Mutating a nanobody against a Bifidobacterium simiarum RNA helicase

Target, an RNA helicase from Bifidobacterium simiarum (possibly a single domain of it): MTDDIRIQLDYLQGPIWISDYETGEPLTGNTIVDTDLEVRRINKEISDLYTSYYEIDSHGQACWFNEEKEKSDKPRMLHLLQQLNKRLSVINDGSFIVDDRETPRVEAL

Starting binder, a 121-residue nanobody: QVQLVESGGGLVQAGGSLRLSCAASGRTSRIAAMGWFRQAPGKEREFVAVVLWITGRTDYAHSVKGRFTISRDNAKNTVYLQMNSLKPEDTAVYYCAVSQAGPGRTLKQYWGQGTQVTVSS

Modelled complex:
């Protein structure tokens, strides 16, 4: 059986579904993905960057999503997603397939 | 789809204290932040304090820093505002605010009906 590894960002979720928000540790059930330290590092960095787009005390709201920051960060986010996909490809022993829903979304920003 | 119930307002003398509460109910998953705003007669609504729901990070308007403390109880989906050293300038209707993460980048904003705080000199 081949695992499906989804890549998608949402509020305190991803990019690898499912991950520990605090540590960036993937919790997919695939041992190769879940134990790779470089995947964990990149996963955390992407999650932290995405979370930084949610601002408090902004625009008269308790929390506000900074779309302009996300757009200006587009090259940086795409680079990080590319690094994540590359690392996943390097460690893939055939046990998983990557379903990257996030890179196309960021490319369209 | 999120209902907010504020309590704790009232009349107090300058230098006094009040504690406001706001409980969120209904579809309360994915709350990103809860906070307090206030509106005095003839003025625009202004920020008072906010807490990020998961991390506990807080922020305050300069005018209340050191006097007001926001805190949360995640289990009860409730935010509190401890208001100390109250001044007549703090007189306003205080509104609870919630920002809830929706699909993608969307944030849904909910407001309570407000609770009156009156500080007499």

The site included two stretches of the target, a loop around Asp10, Tyr11 and Leu12, and a pair of strands with their connecting loop from Tyr54 to Phe65. The nanobody's CDR1 lay against the first stretch, CDR2 mostly against target Ile56, and CDR3 along target Cys63, Trp64 and Phe65. Framework residues Phe37 and Phe47 met the loop between the strands. Residues are numbered sequentially along each chain, without an antibody scheme.

All structures were modelled and all binding effects were predicted from those models, with nothing measured. Each variant was built on the parent sequence, meaning the best design at that point.

1. With Leu52Tyr/Arg105Asn in the binder, predicted binding to the target went down. In CDR2, Tyr52 rested on target Ile56 just as the leucine had. In CDR3, Asn105 stayed against target Phe65, but it offered target Glu70 only a hydrogen bond where the arginine had formed a salt bridge. Giving up that charge pairing may have cost more than was gained by removing a positive charge near the target's own Arg105, although the tyrosine could also have contributed.

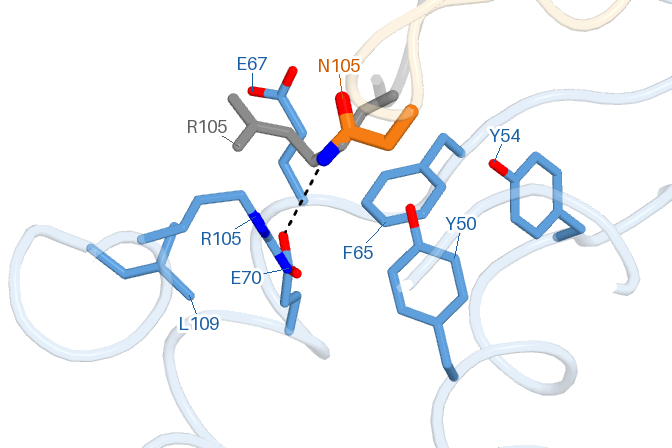
Binder Arg105Asn is shown near target Phe65, Glu70 and Arg105, with the old side chain in gray, the new one in orange and target residues in blue. The close-ups each come from a single predicted structure, whose polar contacts are dashed; some don't hold up in repeat predictions, and the text doesn't count them.

2. Judged against the parent sequence, Thr58Ser/Asp59Gln/Leu107Lys conferred greatly diminished predicted binding. The variant could not be placed reliably on the target, so only the old contacts offered clues. In CDR2, Thr58 had made no lasting contact and Asp59 had leaned on target Ile56. Leu107 in CDR3 had nestled among target Tyr54, Cys63, Trp64 and Phe65, a largely aromatic patch that would probably be a poor home for a charged lysine.

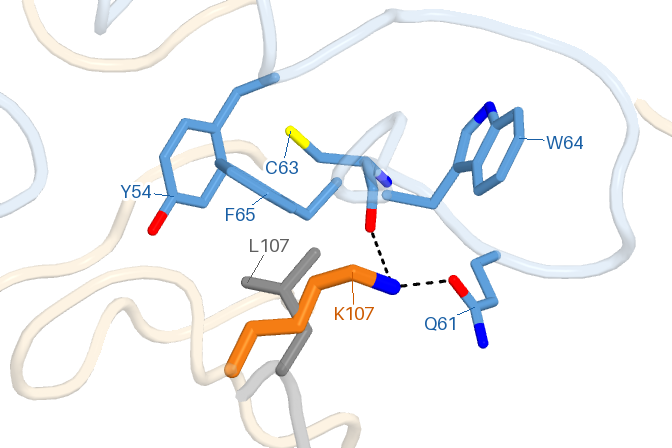
Binder Leu107Lys is shown with target Tyr54, Cys63, Trp64 and Phe65.

3. Introducing Ala32Trp/Gly102Asn into the binder sharply lowered its predicted affinity. Ala32 in CDR1 had fitted against target Tyr11 and Cys63, with its backbone hydrogen-bonded to that tyrosine, while Gly102 in CDR3 had only grazed target Asp10. No dependable model of the new complex emerged. A plausible reading is that a space suited to a methyl group could not hold an indole ring.

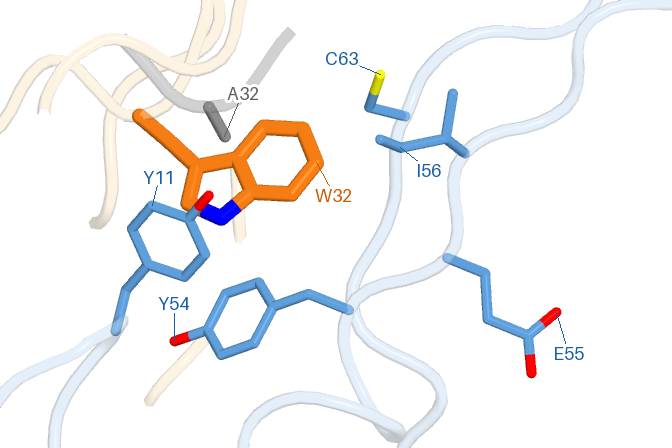
Binder Ala32Trp is shown among target Tyr11, Tyr54, Ile56 and Cys63.

4. When Gly35Gln/Val50Leu was made, computed binding fell steeply. Gly35 in CDR1 had been just within reach of target Ala62, and Val50 in CDR2 had sat against both that alanine and target Ile56. Both mutations added bulk near the same small target residue, which suggests crowding, but the variant's position on the target was too uncertain to confirm it.

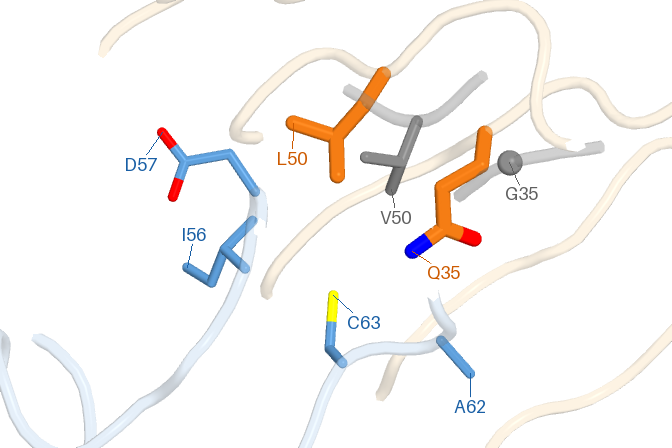
Binder Gly35Gln/Val50Leu is shown beside target Ile56 and Ala62.

5. Compared with the parent sequence, Ala32Asp/Ile54Tyr/Arg57Lys gave much weaker predicted binding. In CDR2, Ile54 had made a hydrophobic contact with target Leu12, and Arg57 had brushed target Ile56. An aspartate at binder position 32 would bring a charge into the close fit against target Tyr11 and Cys63, where shedding its water could be costly. With three mutations and no trustworthy bound structure, the cause remained open.

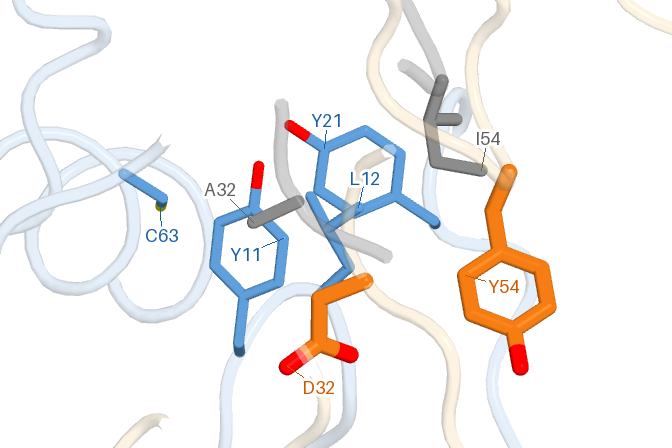
Binder Ala32Asp/Ile54Tyr is shown with target Tyr11, Leu12, Tyr21 and Cys63.

6. Introducing Arg30Lys/Ala32Trp greatly reduced the binder's expected affinity. Arg30 in CDR1 had formed a salt bridge with target Asp10, which lysine could in principle preserve, although the modelling settled on no clear arrangement. Tryptophan at position 32 had now fared badly alongside two different partner mutations, strengthening the suspicion that it was too large.

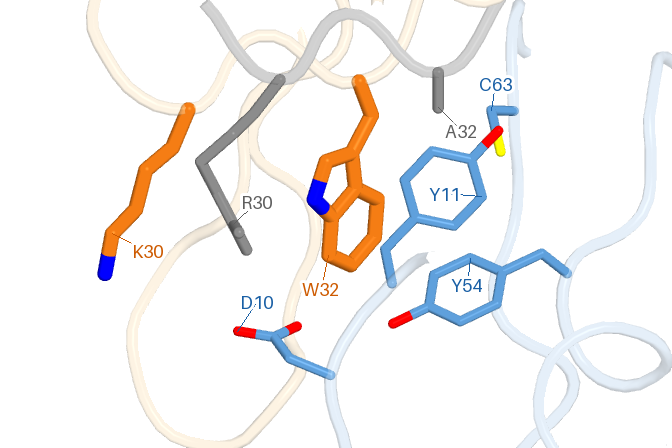
Binder Arg30Lys/Ala32Trp is shown near target Asp10, Tyr11 and Cys63.

7. With Thr58Leu/Arg105Phe in place, predicted binding went down. Binder Leu58 scarcely reached target Ile56. The new Phe105 lay against the target's Arg105, but the old contact with target Phe65 and the salt bridge to target Glu70 were gone, and framework Phe47 lost touch with target Asp57. Fresh contacts elsewhere, including binder Arg30 against target Tyr11, apparently did not make up the difference.

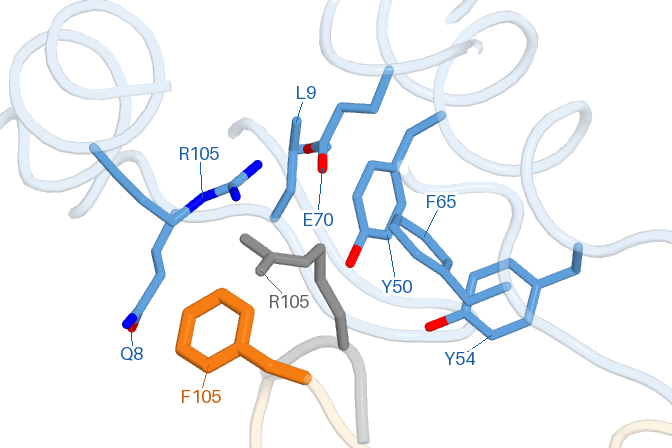
Binder Arg105Phe is shown with target Tyr50, Phe65, Glu70 and Arg105.

8. Judged against the parent sequence, Ala33Gly/Gly102Leu conferred improved predicted binding. Ala33 in CDR1 had pressed on target Ala62, whereas glycine only skimmed Ala62 and Cys63, and binder Leu102 found no steady partner. The gain may therefore have been indirect, with the missing methyl group letting neighbors settle differently. Binder Ser99 gained a hydrogen bond to the backbone of target Ala62, Leu52 reached target Cys63 and Arg30 met target Tyr11, although Gln109 lost its bond to the backbone of target Cys63. Both mutations were carried forward.

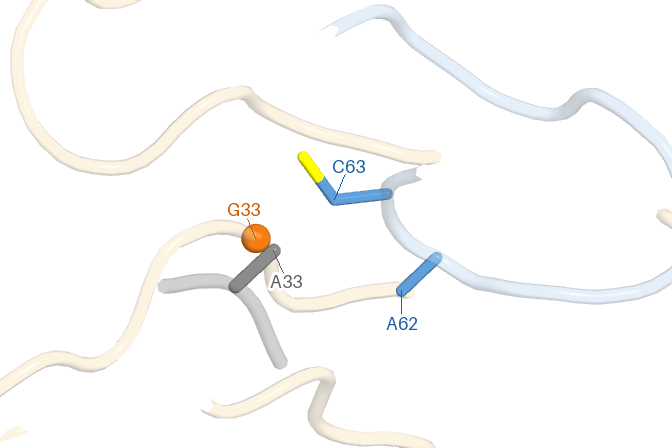
Binder Ala33Gly is shown next to target Ala62 and Cys63.

9. Introducing Ser99Gly/Ala101Gly into the new parent sequence sharply lowered its predicted affinity. In CDR3, Ser99 had hydrogen-bonded to the backbone of target Ala62 and Cys63, and Ala101 had rested on target Tyr11. The glycines kept only faint contact, and the salt bridge from binder Arg30 to target Asp10 also disappeared. Removing these two small side chains probably stripped away useful anchors and loosened the loop.

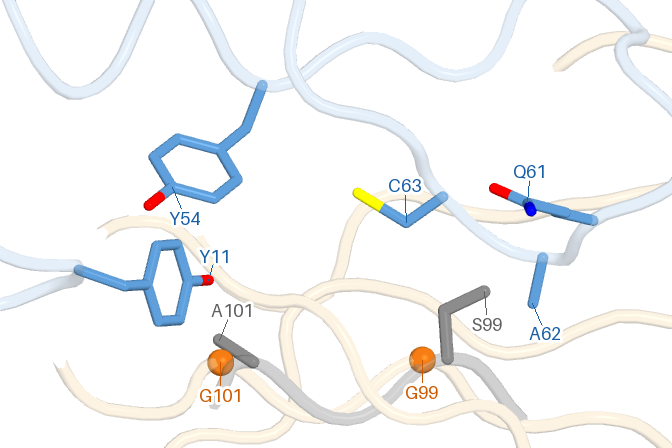
Binder Ser99Gly/Ala101Gly is shown with target Tyr11, Ala62 and Cys63.

10. When Arg30Val/Ala101Leu was made, modelled binding dropped a long way. The short Val30 engaged neither target Asp10 nor Tyr11, both of which the arginine had reached. Leu101 touched target Tyr54 as well as Tyr11, but binder Ser99 lost its bond to target Ala62 and binder Arg105 left target Phe65. The larger side chain may have displaced CDR3, compounding the losses at position 30.

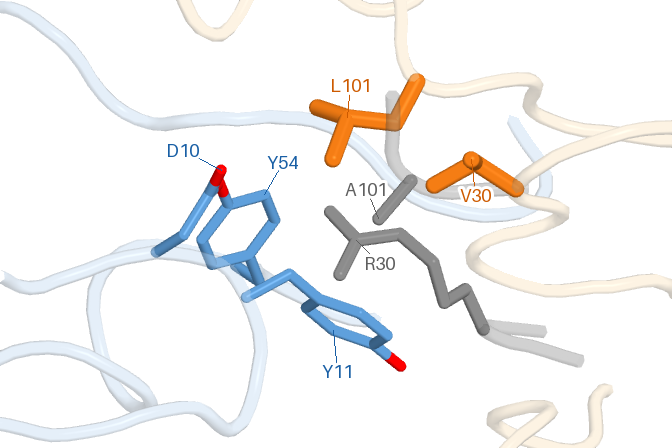
Binder Arg30Val/Ala101Leu is shown beside target Asp10, Tyr11 and Tyr54.

11. Relative to the parent sequence, Ala97Glu/Leu107Glu conferred far poorer predicted binding. In CDR3, Ala97 had hardly met the target, while Glu97 lay against target Gln61 and Ala62 and hydrogen-bonded to the latter's backbone. Glu107 bonded to the backbone of target Phe65 and stayed against Trp64 and Phe65, but gave up Tyr54 and Cys63. The new hydrogen bonds probably could not repay the lost hydrophobic contact and the cost of partly burying two carboxylates.

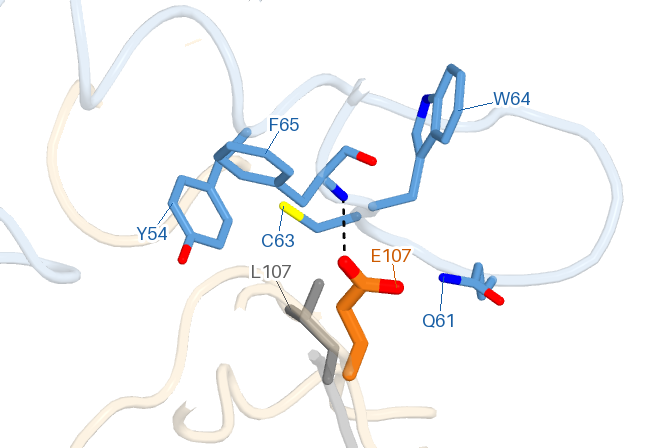
Binder Leu107Glu is shown among target Tyr54, Cys63, Trp64 and Phe65.

12. Introducing Ala32Arg/Leu52Tyr cut the computed affinity severely. Binder Ala32 had contacted target Tyr11 and Cys63, and binder Leu52 had contacted target Ile56 and the same cysteine. The variant had no reliable binding geometry of its own. Aromatic, acidic and basic replacements for Ala32 had now all accompanied large losses, pointing to size as the shared problem, though none was tested alone.

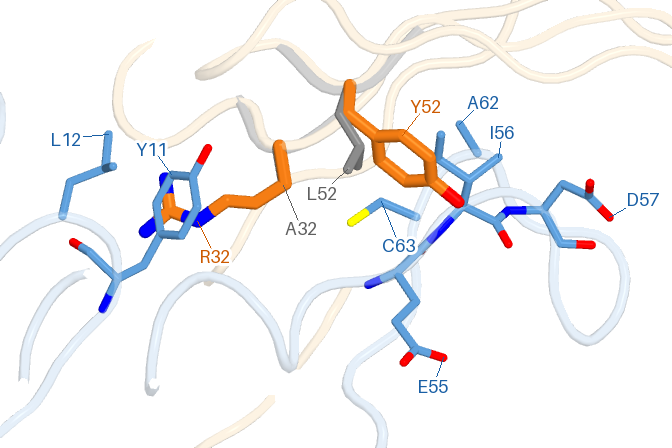
Binder Ala32Arg/Leu52Tyr is laid onto the parent sequence's pose, near target Tyr11, Ile56 and Cys63.

13. With Arg30Trp/Ala101Trp in the binder, predicted binding went far down. Both original residues had touched target Tyr11, and the arginine had also paired with target Asp10. Two indole rings may have been too much to fit around one tyrosine, but the complex was modelled too uncertainly to show whether either ring was tolerable.

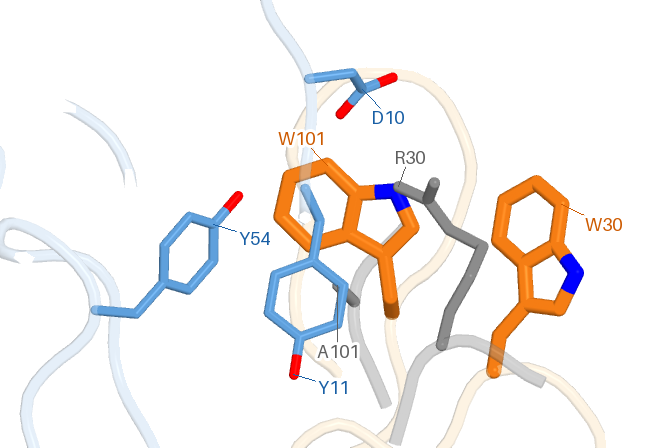
Binder Arg30Trp/Ala101Trp is shown with target Asp10, Tyr11 and Tyr54.

14. Judged against the parent sequence, Arg30Tyr/Thr58Ser conferred stronger predicted binding. Tyr30 gave up the salt bridge to target Asp10, but lay across target Tyr11 and Leu12 and hydrogen-bonded to Gln13. Target Asp10 found a new partner in the backbone of binder Gly104, while binder Leu52 slipped off target Cys63. Position 58 remained marginal to the interface, so the tyrosine, with a flat ring and a polar tip, was the likelier source of the gain. Both mutations entered the parent sequence.

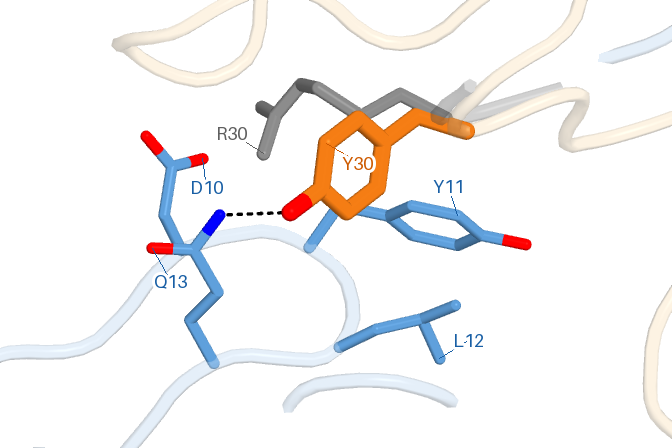
Binder Arg30Tyr is shown along target Asp10, Tyr11, Leu12 and Gln13.

15. Introducing Arg57Leu/Ser58Thr/Gln109Glu raised the binder's predicted affinity. Positions 57 and 58 only brushed target Ile56, both before and after. In CDR3, Glu109 stayed against target Gln61 but exchanged a hydrogen bond to that residue for one to the backbone of target Ala62. Binder Leu52 picked up target Glu55 and Cys63, and Tyr30 now leaned on target Gln13 without the hydrogen bond. The new backbone bond may have helped, though the three effects could not be separated. This variant became the parent sequence, with threonine restored at position 58.

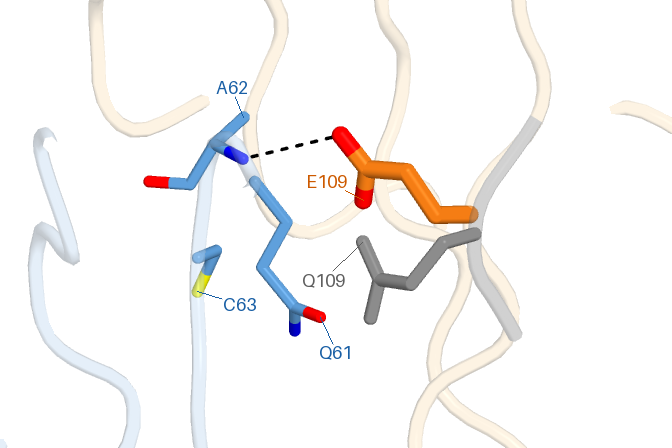
Binder Gln109Glu is shown near target Gln61, Ala62 and Cys63.

16. When Asp59Ser/Pro103Ala was made, predicted binding declined. Ser59 still touched target Ile56 but lacked the aspartate's hydrogen bond to target Ser58. In CDR3, position 103 only grazed target Asp10 with either residue. Binder Tyr30 regained its hydrogen bond to target Gln13 but lost its close fit against Leu12 and Gln13. The missing CDR2 bond, a more flexible loop without proline, or both could account for the decline.

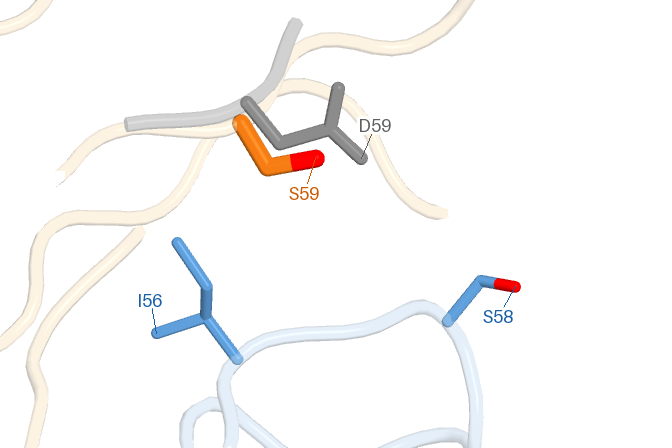
Binder Asp59Ser is shown beside target Ile56 and Ser58.

The best design overall was variant 15, which differed from the start by Arg30Tyr/Ala33Gly/Arg57Leu/Gly102Leu/Gln109Glu. Its interface was modelled with confidence, and it was predicted to bind far better than the starting nanobody.

Final sequence: QVQLVESGGGLVQAGGSLRLSCAASGRTSYIAGMGWFRQAPGKEREFVAVVLWITGLTDYAHSVKGRFTISRDNAKNTVYLQMNSLKPEDTAVYYCAVSQALPGRTLKEYWGQGTQVTVSS

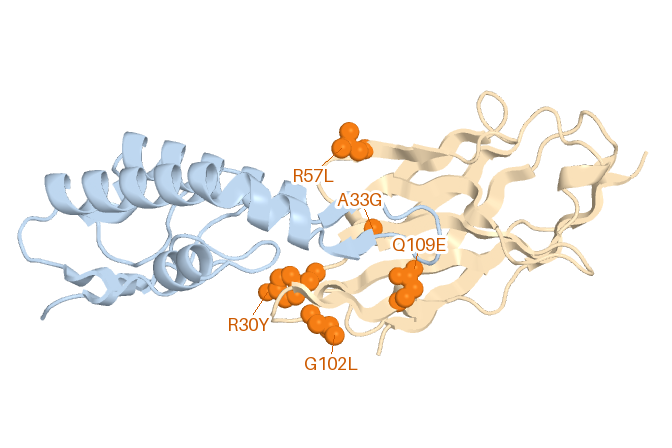
The whole final complex is shown with the target in pale blue, the binder in pale orange and the side chains that differ from the start as orange spheres.

Taken together, the predictions favored a binder that hydrogen-bonded to the backbone of target Ala62 and Cys63, here through Ser99 and Glu109, and surrounded those bonds with hydrophobic contacts. Binder Leu107 covered the target's aromatic patch, Val50 and Leu52 covered target Ile56, and Phe37 and Phe47 lay against the loop between the strands. Around target Tyr11, the preferred binder had tyrosine at position 30 and alanines at 32 and 101, with glycine nearby at 33. It also kept Asp59, bonded to target Ser58, and Arg105, which ended up against target Tyr50 and Phe65 without its initial salt bridge.

The predictions disfavored variants with extra bulk at binder positions 32, 35, 50 or 101, either charge at 107, glycines at 99 and 101, or replacements for Asp59 or Arg105. Because every variant combined mutations, these preferences are inferences, best supported where the pattern recurred, as it did for a small side chain at 32 and a hydrophobic one at 107.